Biochemist: How does a nanobody grip a surface where charged side chains sit among small residues and exposed backbone? That is the problem with this bacterial AtuA-like ferredoxin-fold domain-containing protein.

The target: MSDRVNVRLVDVAHARSGDKGDTANVGVIALRPEWYDLLARELTVERVAGHFRGMIDGPVERFELPNLNALNFLLHGALDGGGTLSLKTDAQGKVYSTALLRMVLHVPADEAERLGLPAAGAA

The starting nanobody, numbered sequentially: QLQLVESGGGLVQAGGSLRLSCTASGSYKHIGWFRQGPGKEREFVAYIKVDKGKTYYADSVKGRFTISRDNAKNTLYLQMNSLKSEDTAVYYCAASRGDNIWANPVWGKGTRVTVSS

Computed backbone of the complex, before any changes:
Amino acid sequence: MSDRVNVRLVDVAHARSGDKGDTANVGVIALRPEWYDLLARELTVERVAGHFRGMIDGPVERFELPNLNALNFLLHGALDGGGTLSLKTDAQGKVYSTALLRMVLHVPADEAERLGLPAAGAA
Amino acid sequence: QLQLVESGGGLVQAGGSLRLSCTASGSYKHIGWFRQGPGKEREFVAYIKVDKGKTYYADSVKGRFTISRDNAKNTLYLQMNSLKSEDTAVYYCAASRGDNIWANPVWGKGTRVTVSS
Repeated sequence: MSDRVNVRLVDVAHARSGDKGDTANVGVIALRPEWYDLLARELTVERVAGHFRGMIDGPVERFELPNLNALNFLLHGALDGGGTLSLKTDAQGKVYSTALLRMVLHVPADEAERLGLPAAGAA
Repeated sequence: QLQLVESGGGLVQAGGSLRLSCTASGSYKHIGWFRQGPGKEREFVAYIKVDKGKTYYADSVKGRFTISRDNAKNTLYLQMNSLKSEDTAVYYCAASRGDNIWANPVWGKGTRVTVSS
């Protein structure tokens, strides 16, 4: 039986973001070192690009920083240009990292148990 | 049915120049160049938004590579100047009709570029 559970990205990773022009960068760090391989497997450029549909329309690049248990994403082609009446970089940084952390991972239940993931329930 | 054919690859000495072409057999909204070096994962090189002509480049090629399109010939170009040995790779063209380049992309078969020292 292949049961899967939902794992909210916000419960297993921290993320920070900023931007330069039409490109946003989002750094993602695993909250525990043993969770890094799961993040690297699940957060593919294709899945991240799909998650950001409507916010970006260009390519997504990913860089692996395994010594830091981290992934860095470049999100090209921001559609609305970003920024607010407040400091532009602070507002832009929260939008992309907050949006990424809304991802839900669908992980095999036995893997979630082995890794001690904070599971949200059956998928 | 969208198909992409790359050409223009070859052997070139470091510091040299090469121009790649990608001819498309259909329409698309997003198109760009990617590459895969020996033993490495495929990486983004350059991209152009068809509707506005905005271009994006990987930092490793900025100032050396130029992406352009000839709309009448439905052909994408990559002008590569000041080539370095680390530019050795199979270069791929990719395009999509969807909301971004990753929405069901079509890939070409690639064209090999070898930069010798």

Structural biologist: The structures and binding changes here are computational predictions, not observations. All mutations are in the binder.

Biochemist: Does N100F with W102N improve binding, or is it a liability?

Structural biologist: It improves predicted binding and becomes the parent sequence. The start has no reliable placement, but now Phe100 lies against target Arg53 and Asp57, while Asn102 meets target Ala49 and hydrogen-bonds to Gly58's backbone. Either mutation could be responsible.

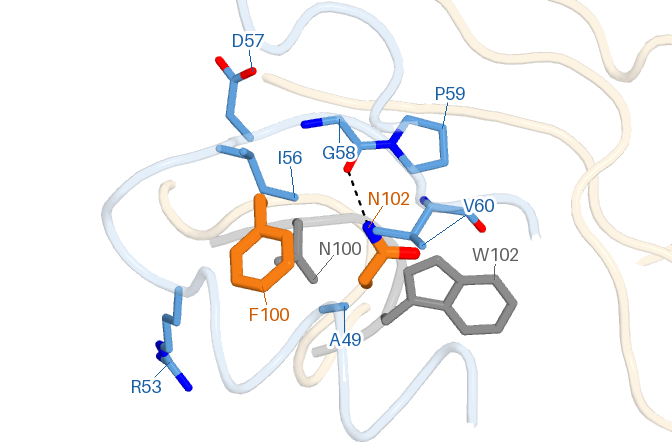
N100F and W102N, with old side chains gray, new ones orange, and target residues including Ala49, Arg53, Asp57 and Gly58 blue. Throughout, dashed lines are the polar contacts of just the one model drawn; the text goes by what most predictions agree on, which may be fewer bonds.

Biochemist: How would N102I with A103Q change engagement with the target?

Structural biologist: It greatly weakens predicted engagement, leaving no dependable pose. Isoleucine cannot make Asn102's side-chain hydrogen bond, which may matter, and glutamine adds bulk where Ala103 has no stable contact.

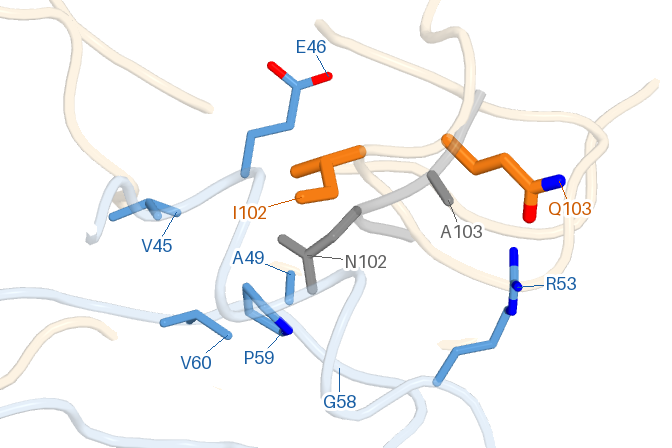
N102I and A103Q near target Glu46, Ala49 and Gly58.

Biochemist: Is H30N with N102Y bad news for binding?

Structural biologist: No, the prediction is roughly neutral, so the parent sequence stays. Binder position 30 loses target Asp57, while Tyr102 reaches target Val45, Ala49 and Pro59 and hydrogen-bonds to Val60's backbone. The binder shifts, and gains may offset losses.

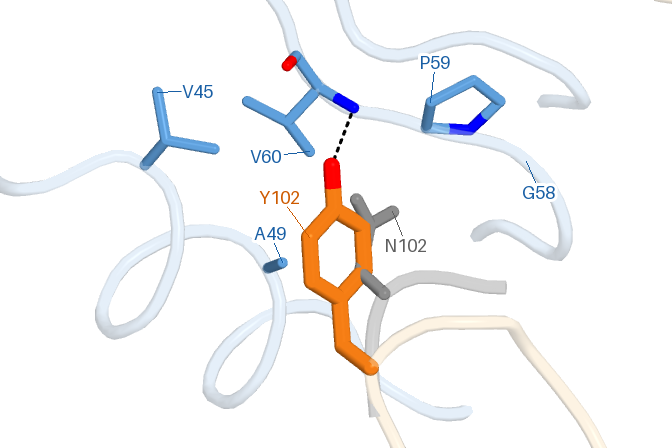
N102Y beside target Val45, Ala49, Pro59 and Val60.

Biochemist: Is F100W with I101W an improvement or a liability?

Structural biologist: A large predicted liability, with no convincing placement. Ile101 fits against target Gly58 and Pro59, its backbone bonded to Asp57's. Two bulky indoles may prevent that close approach.

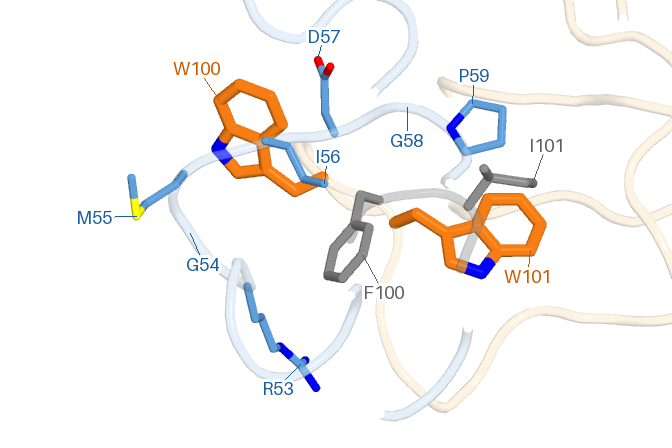
F100W and I101W overlaid on the parent pose, near target Arg53, Asp57 and Pro59.

Biochemist: What would Y47W with I101L do to engagement?

Structural biologist: Modelled engagement weakens, and the pose becomes uncertain. Tyr47 hydrogen-bonds to target Asp57's backbone and, like Ile101, covers target Gly58 and Pro59. Losing the hydroxyl or moving the aliphatic branch could spoil this fit.

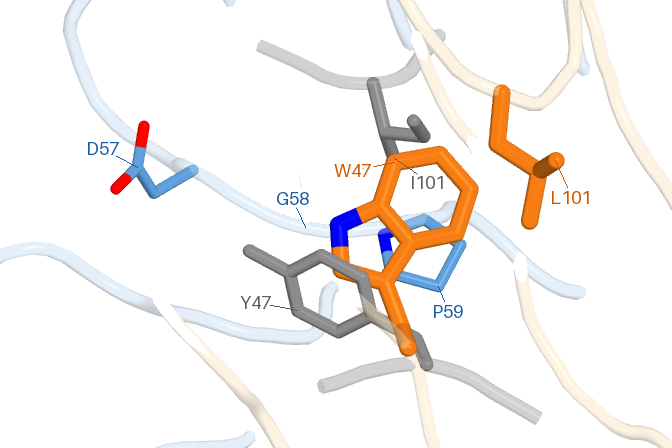
Y47W and I101L beside target Asp57, Gly58 and Pro59.

Biochemist: Frankly, is K52N with Y56H bad news?

Structural biologist: Yes, predicted binding suffers, and no clear pose emerges. Asparagine lacks the charge for Lys52's salt bridge to target Asp80. Histidine may also be too short to replace Tyr56, which hydrogen-bonds to target Asp22 and rests against His76 and Gly77.

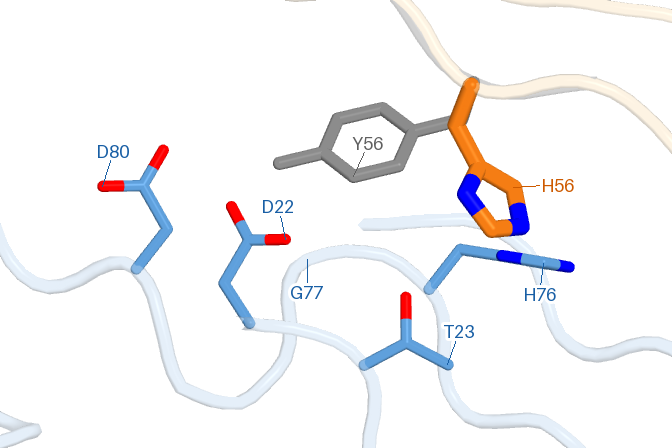
Y56H overlaid on the parent pose, near target Asp22, His76 and Gly77.

Biochemist: Does F100E with I101Y help or hurt binding?

Structural biologist: It hurts badly in the prediction, with placement unresolved. Glutamate puts negative charge where Phe100 meets target Asp57, and tyrosine may crowd Ile101's place against target Gly58 and Pro59.

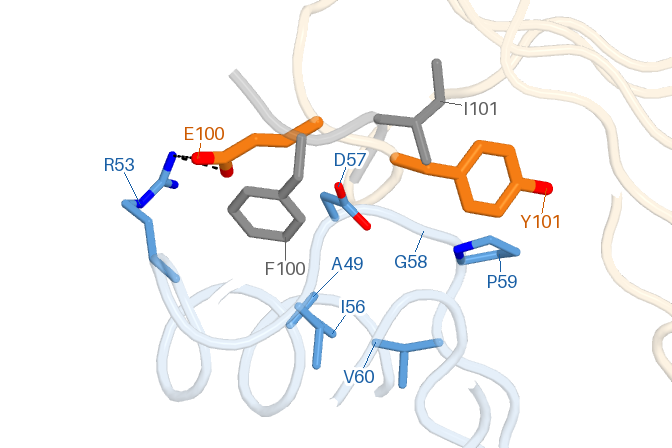
F100E and I101Y near target Arg53, Asp57 and Pro59.

Biochemist: How would Y56H with D99W alter engagement?

Structural biologist: It weakens computed engagement, without a trustworthy pose. Asp99 has no persistent contact to lose, so disturbing Tyr56's contacts is a plausible cause, though tryptophan's bulk could contribute.

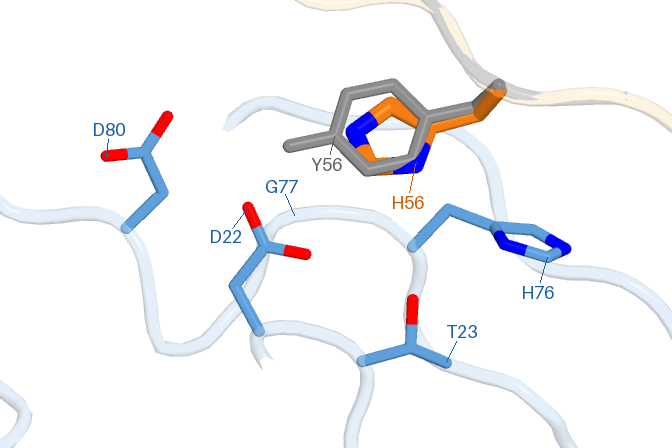
Y56H superimposed on the parent pose, beside target Asp22, Thr23 and His76.

Biochemist: Does Y56H with N102S spell trouble?

Structural biologist: Yes, predicted binding falls sharply, and the binder cannot be placed reliably. Both replacements are shorter, so the hydrogen bonds to target Asp22 and Gly58 may fail together.

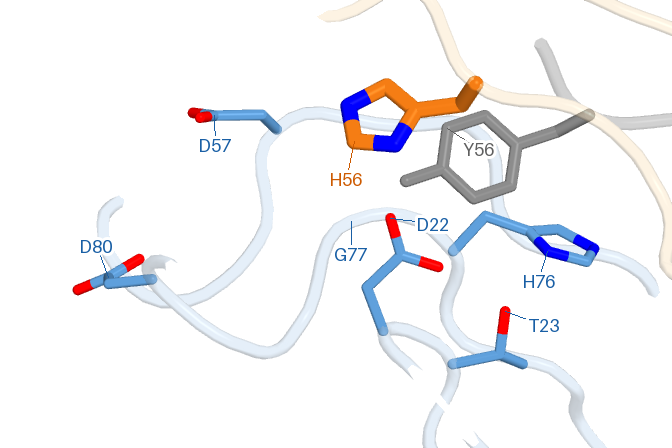
Y56H near target Asp22, Asp57, His76 and Gly77.

Biochemist: Does Y47N with F100M improve binding, or is it a liability?

Structural biologist: Neither; predicted binding is about level, and the parent sequence stays. Asn47 only grazes target Pro59, losing tyrosine's hydrogen bond, while Met100 trades target Arg53 and Asp57 for Ala49 and Ile56. The pose moves, bringing binder Tyr56 onto target residues 57 to 59, perhaps in compensation.

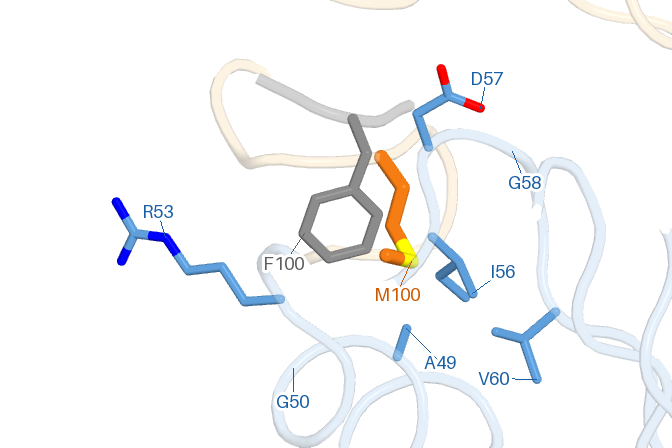
F100M among target Ala49, Arg53, Ile56 and Asp57.

Biochemist: How would engagement respond to H30N with K49N?

Structural biologist: It is predicted to weaken, leaving the pose in doubt. His30 touches target Asp57, and Lys49 forms salt bridges with target Asp57 and Asp80. Short, neutral asparagine probably cannot replace lysine's reach and charge.

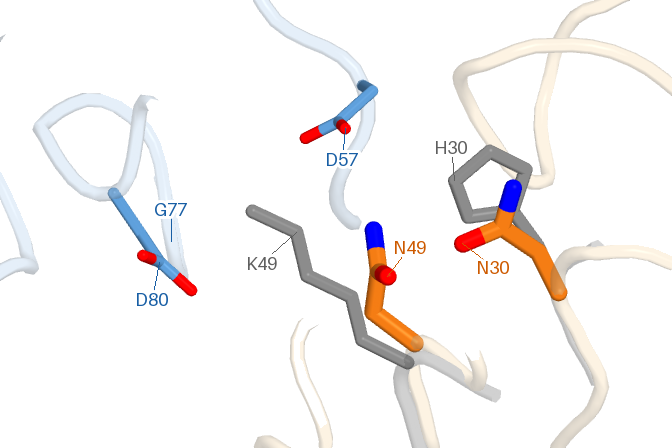
H30N and K49N overlaid on the parent pose, near target Asp57, Gly77 and Asp80.

Biochemist: Is D99P with F100Q bad news for binding?

Structural biologist: No, good news: predicted binding rises, and this candidate becomes the parent sequence. Pro99 gains contact with target Arg53, while Gln100 sits against target Ala49 instead of Arg53 and Asp57. Binder Asn102 gains a hydrogen bond to target Val60's backbone, although Lys49 and Lys52 lose their bridges to target Asp80. Proline may steady the loop, but its effect is not isolated.

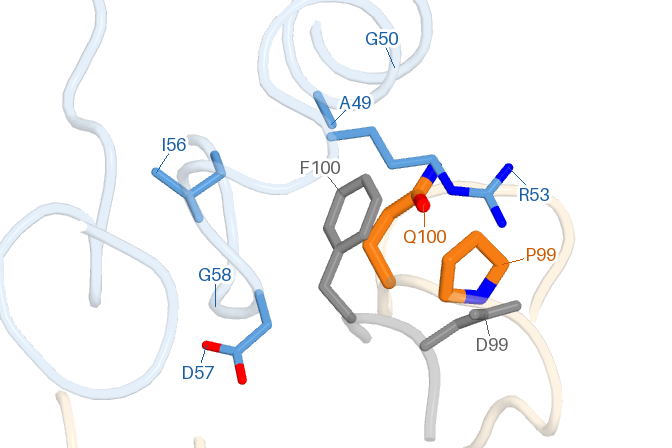
D99P and F100Q near target Ala49, Arg53 and Asp57.

Biochemist: Is Y56F with P99S an asset or a liability?

Structural biologist: A severe predicted liability. Ser99 still touches target Arg53, but Phe56 leaves target Asp22 and His76 for residues 57 to 59, and binder Lys54 loses its salt bridge to Asp22. The missing hydroxyl may explain this, though serine could also loosen the loop.

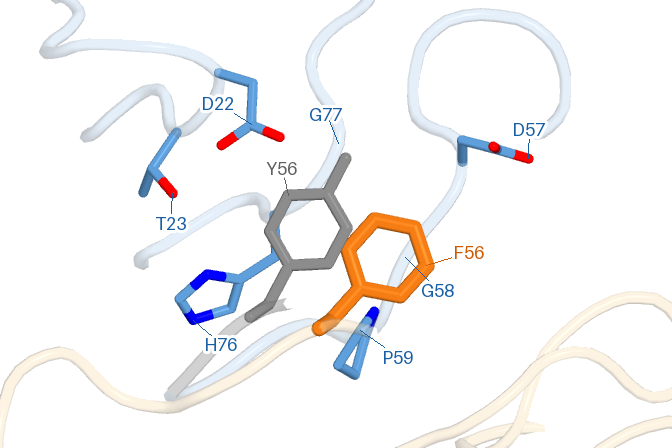
Y56F among target Asp22, Asp57, Pro59 and Gly77.

Biochemist: How would K52L with Y56N change engagement?

Structural biologist: It greatly weakens modelled engagement. Binder position 52 has no lasting contact either way, while Asn56 merely brushes target Asp22, Asp57 and Gly77. Tyrosine's hydrogen bond and Lys54's bridge to target Asp22 disappear, and new contacts elsewhere apparently cannot compensate.

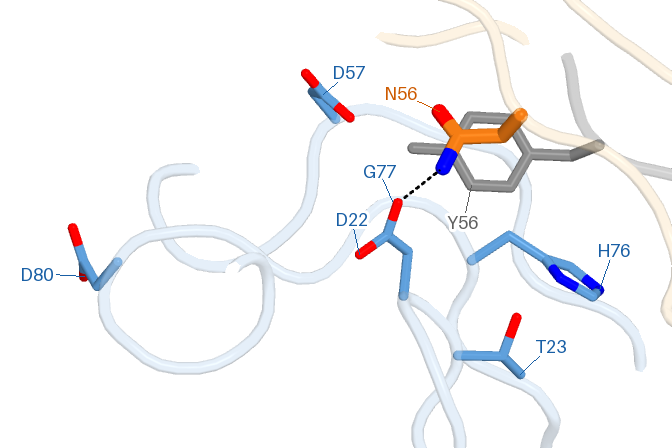
Y56N near target Asp22, Asp57 and Gly77.

Biochemist: Is Y47P with I101D bad for binding?

Structural biologist: Yes, predicted binding suffers heavily, with no credible pose. Proline removes Tyr47's ring and hydroxyl and may distort the strand, while aspartate puts charge where Ile101 meets the target's nonpolar Pro59.

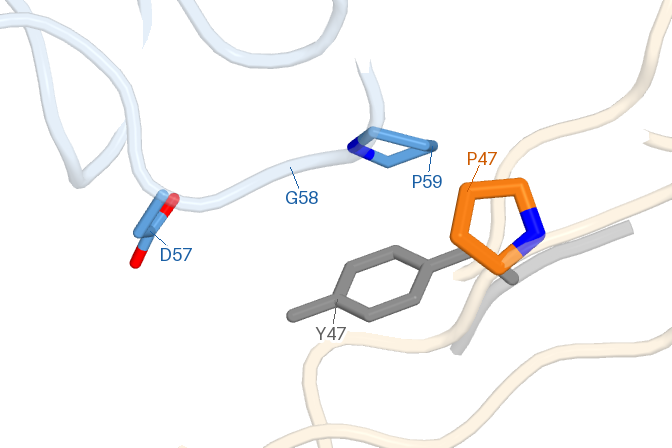
Y47P overlaid on the parent pose, beside target Asp57, Gly58 and Pro59.

Biochemist: Does Q100T with A103N improve binding or impair it?

Structural biologist: It improves predicted binding, and both mutations are kept. Thr100 retains contact with target Ala49 and adds Asp57. Where Ala103 only skims target Glu46, Asn103 hydrogen-bonds to its backbone. These compact polar side chains may both contribute.

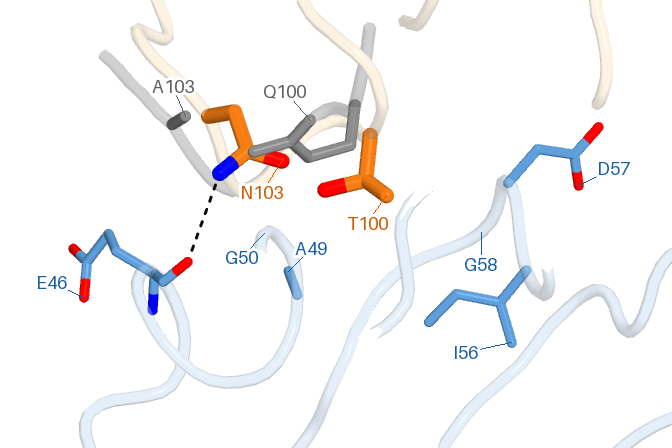
Q100T and A103N near target Glu46, Ala49 and Asp57.

Biochemist: Which candidate is best overall?

Structural biologist: The one carrying D99P, N100T, W102N and A103N relative to the start. Its predicted binding is far better, with moderate confidence in the interface.

Its sequence: QLQLVESGGGLVQAGGSLRLSCTASGSYKHIGWFRQGPGKEREFVAYIKVDKGKTYYADSVKGRFTISRDNAKNTLYLQMNSLKSEDTAVYYCAASRGPTINNNPVWGKGTRVTVSS

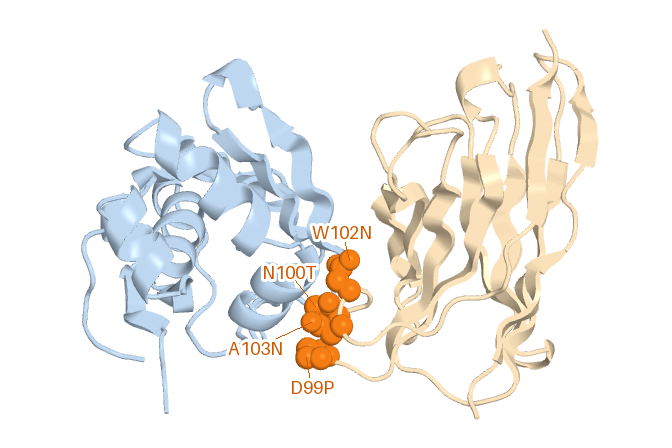
The whole final complex, target pale blue and binder pale orange, with side chains that differ from the start as orange spheres.

Biochemist: So what does this target want from a binder?

Structural biologist: The predictions favor hydrogen bonds to its exposed backbone: binder His30 and Tyr47 to target Asp57, Asn102 to target Val60, and Asn103 to target Glu46. Binder Phe44, Tyr47 and Ile101 supply nonpolar cover for target Pro59. Lys49 pairs with target Asp57, while Lys54 and Tyr56 hold target Asp22. In the binder's loop, proline suits position 99, and position 100 accepts several uncharged side chains.

The predictions argue against replacing Tyr56 or Ile101, or putting acids or tryptophans at binder positions 100 and 101. Every such candidate fares worse, although paired mutations leave each position's share uncertain.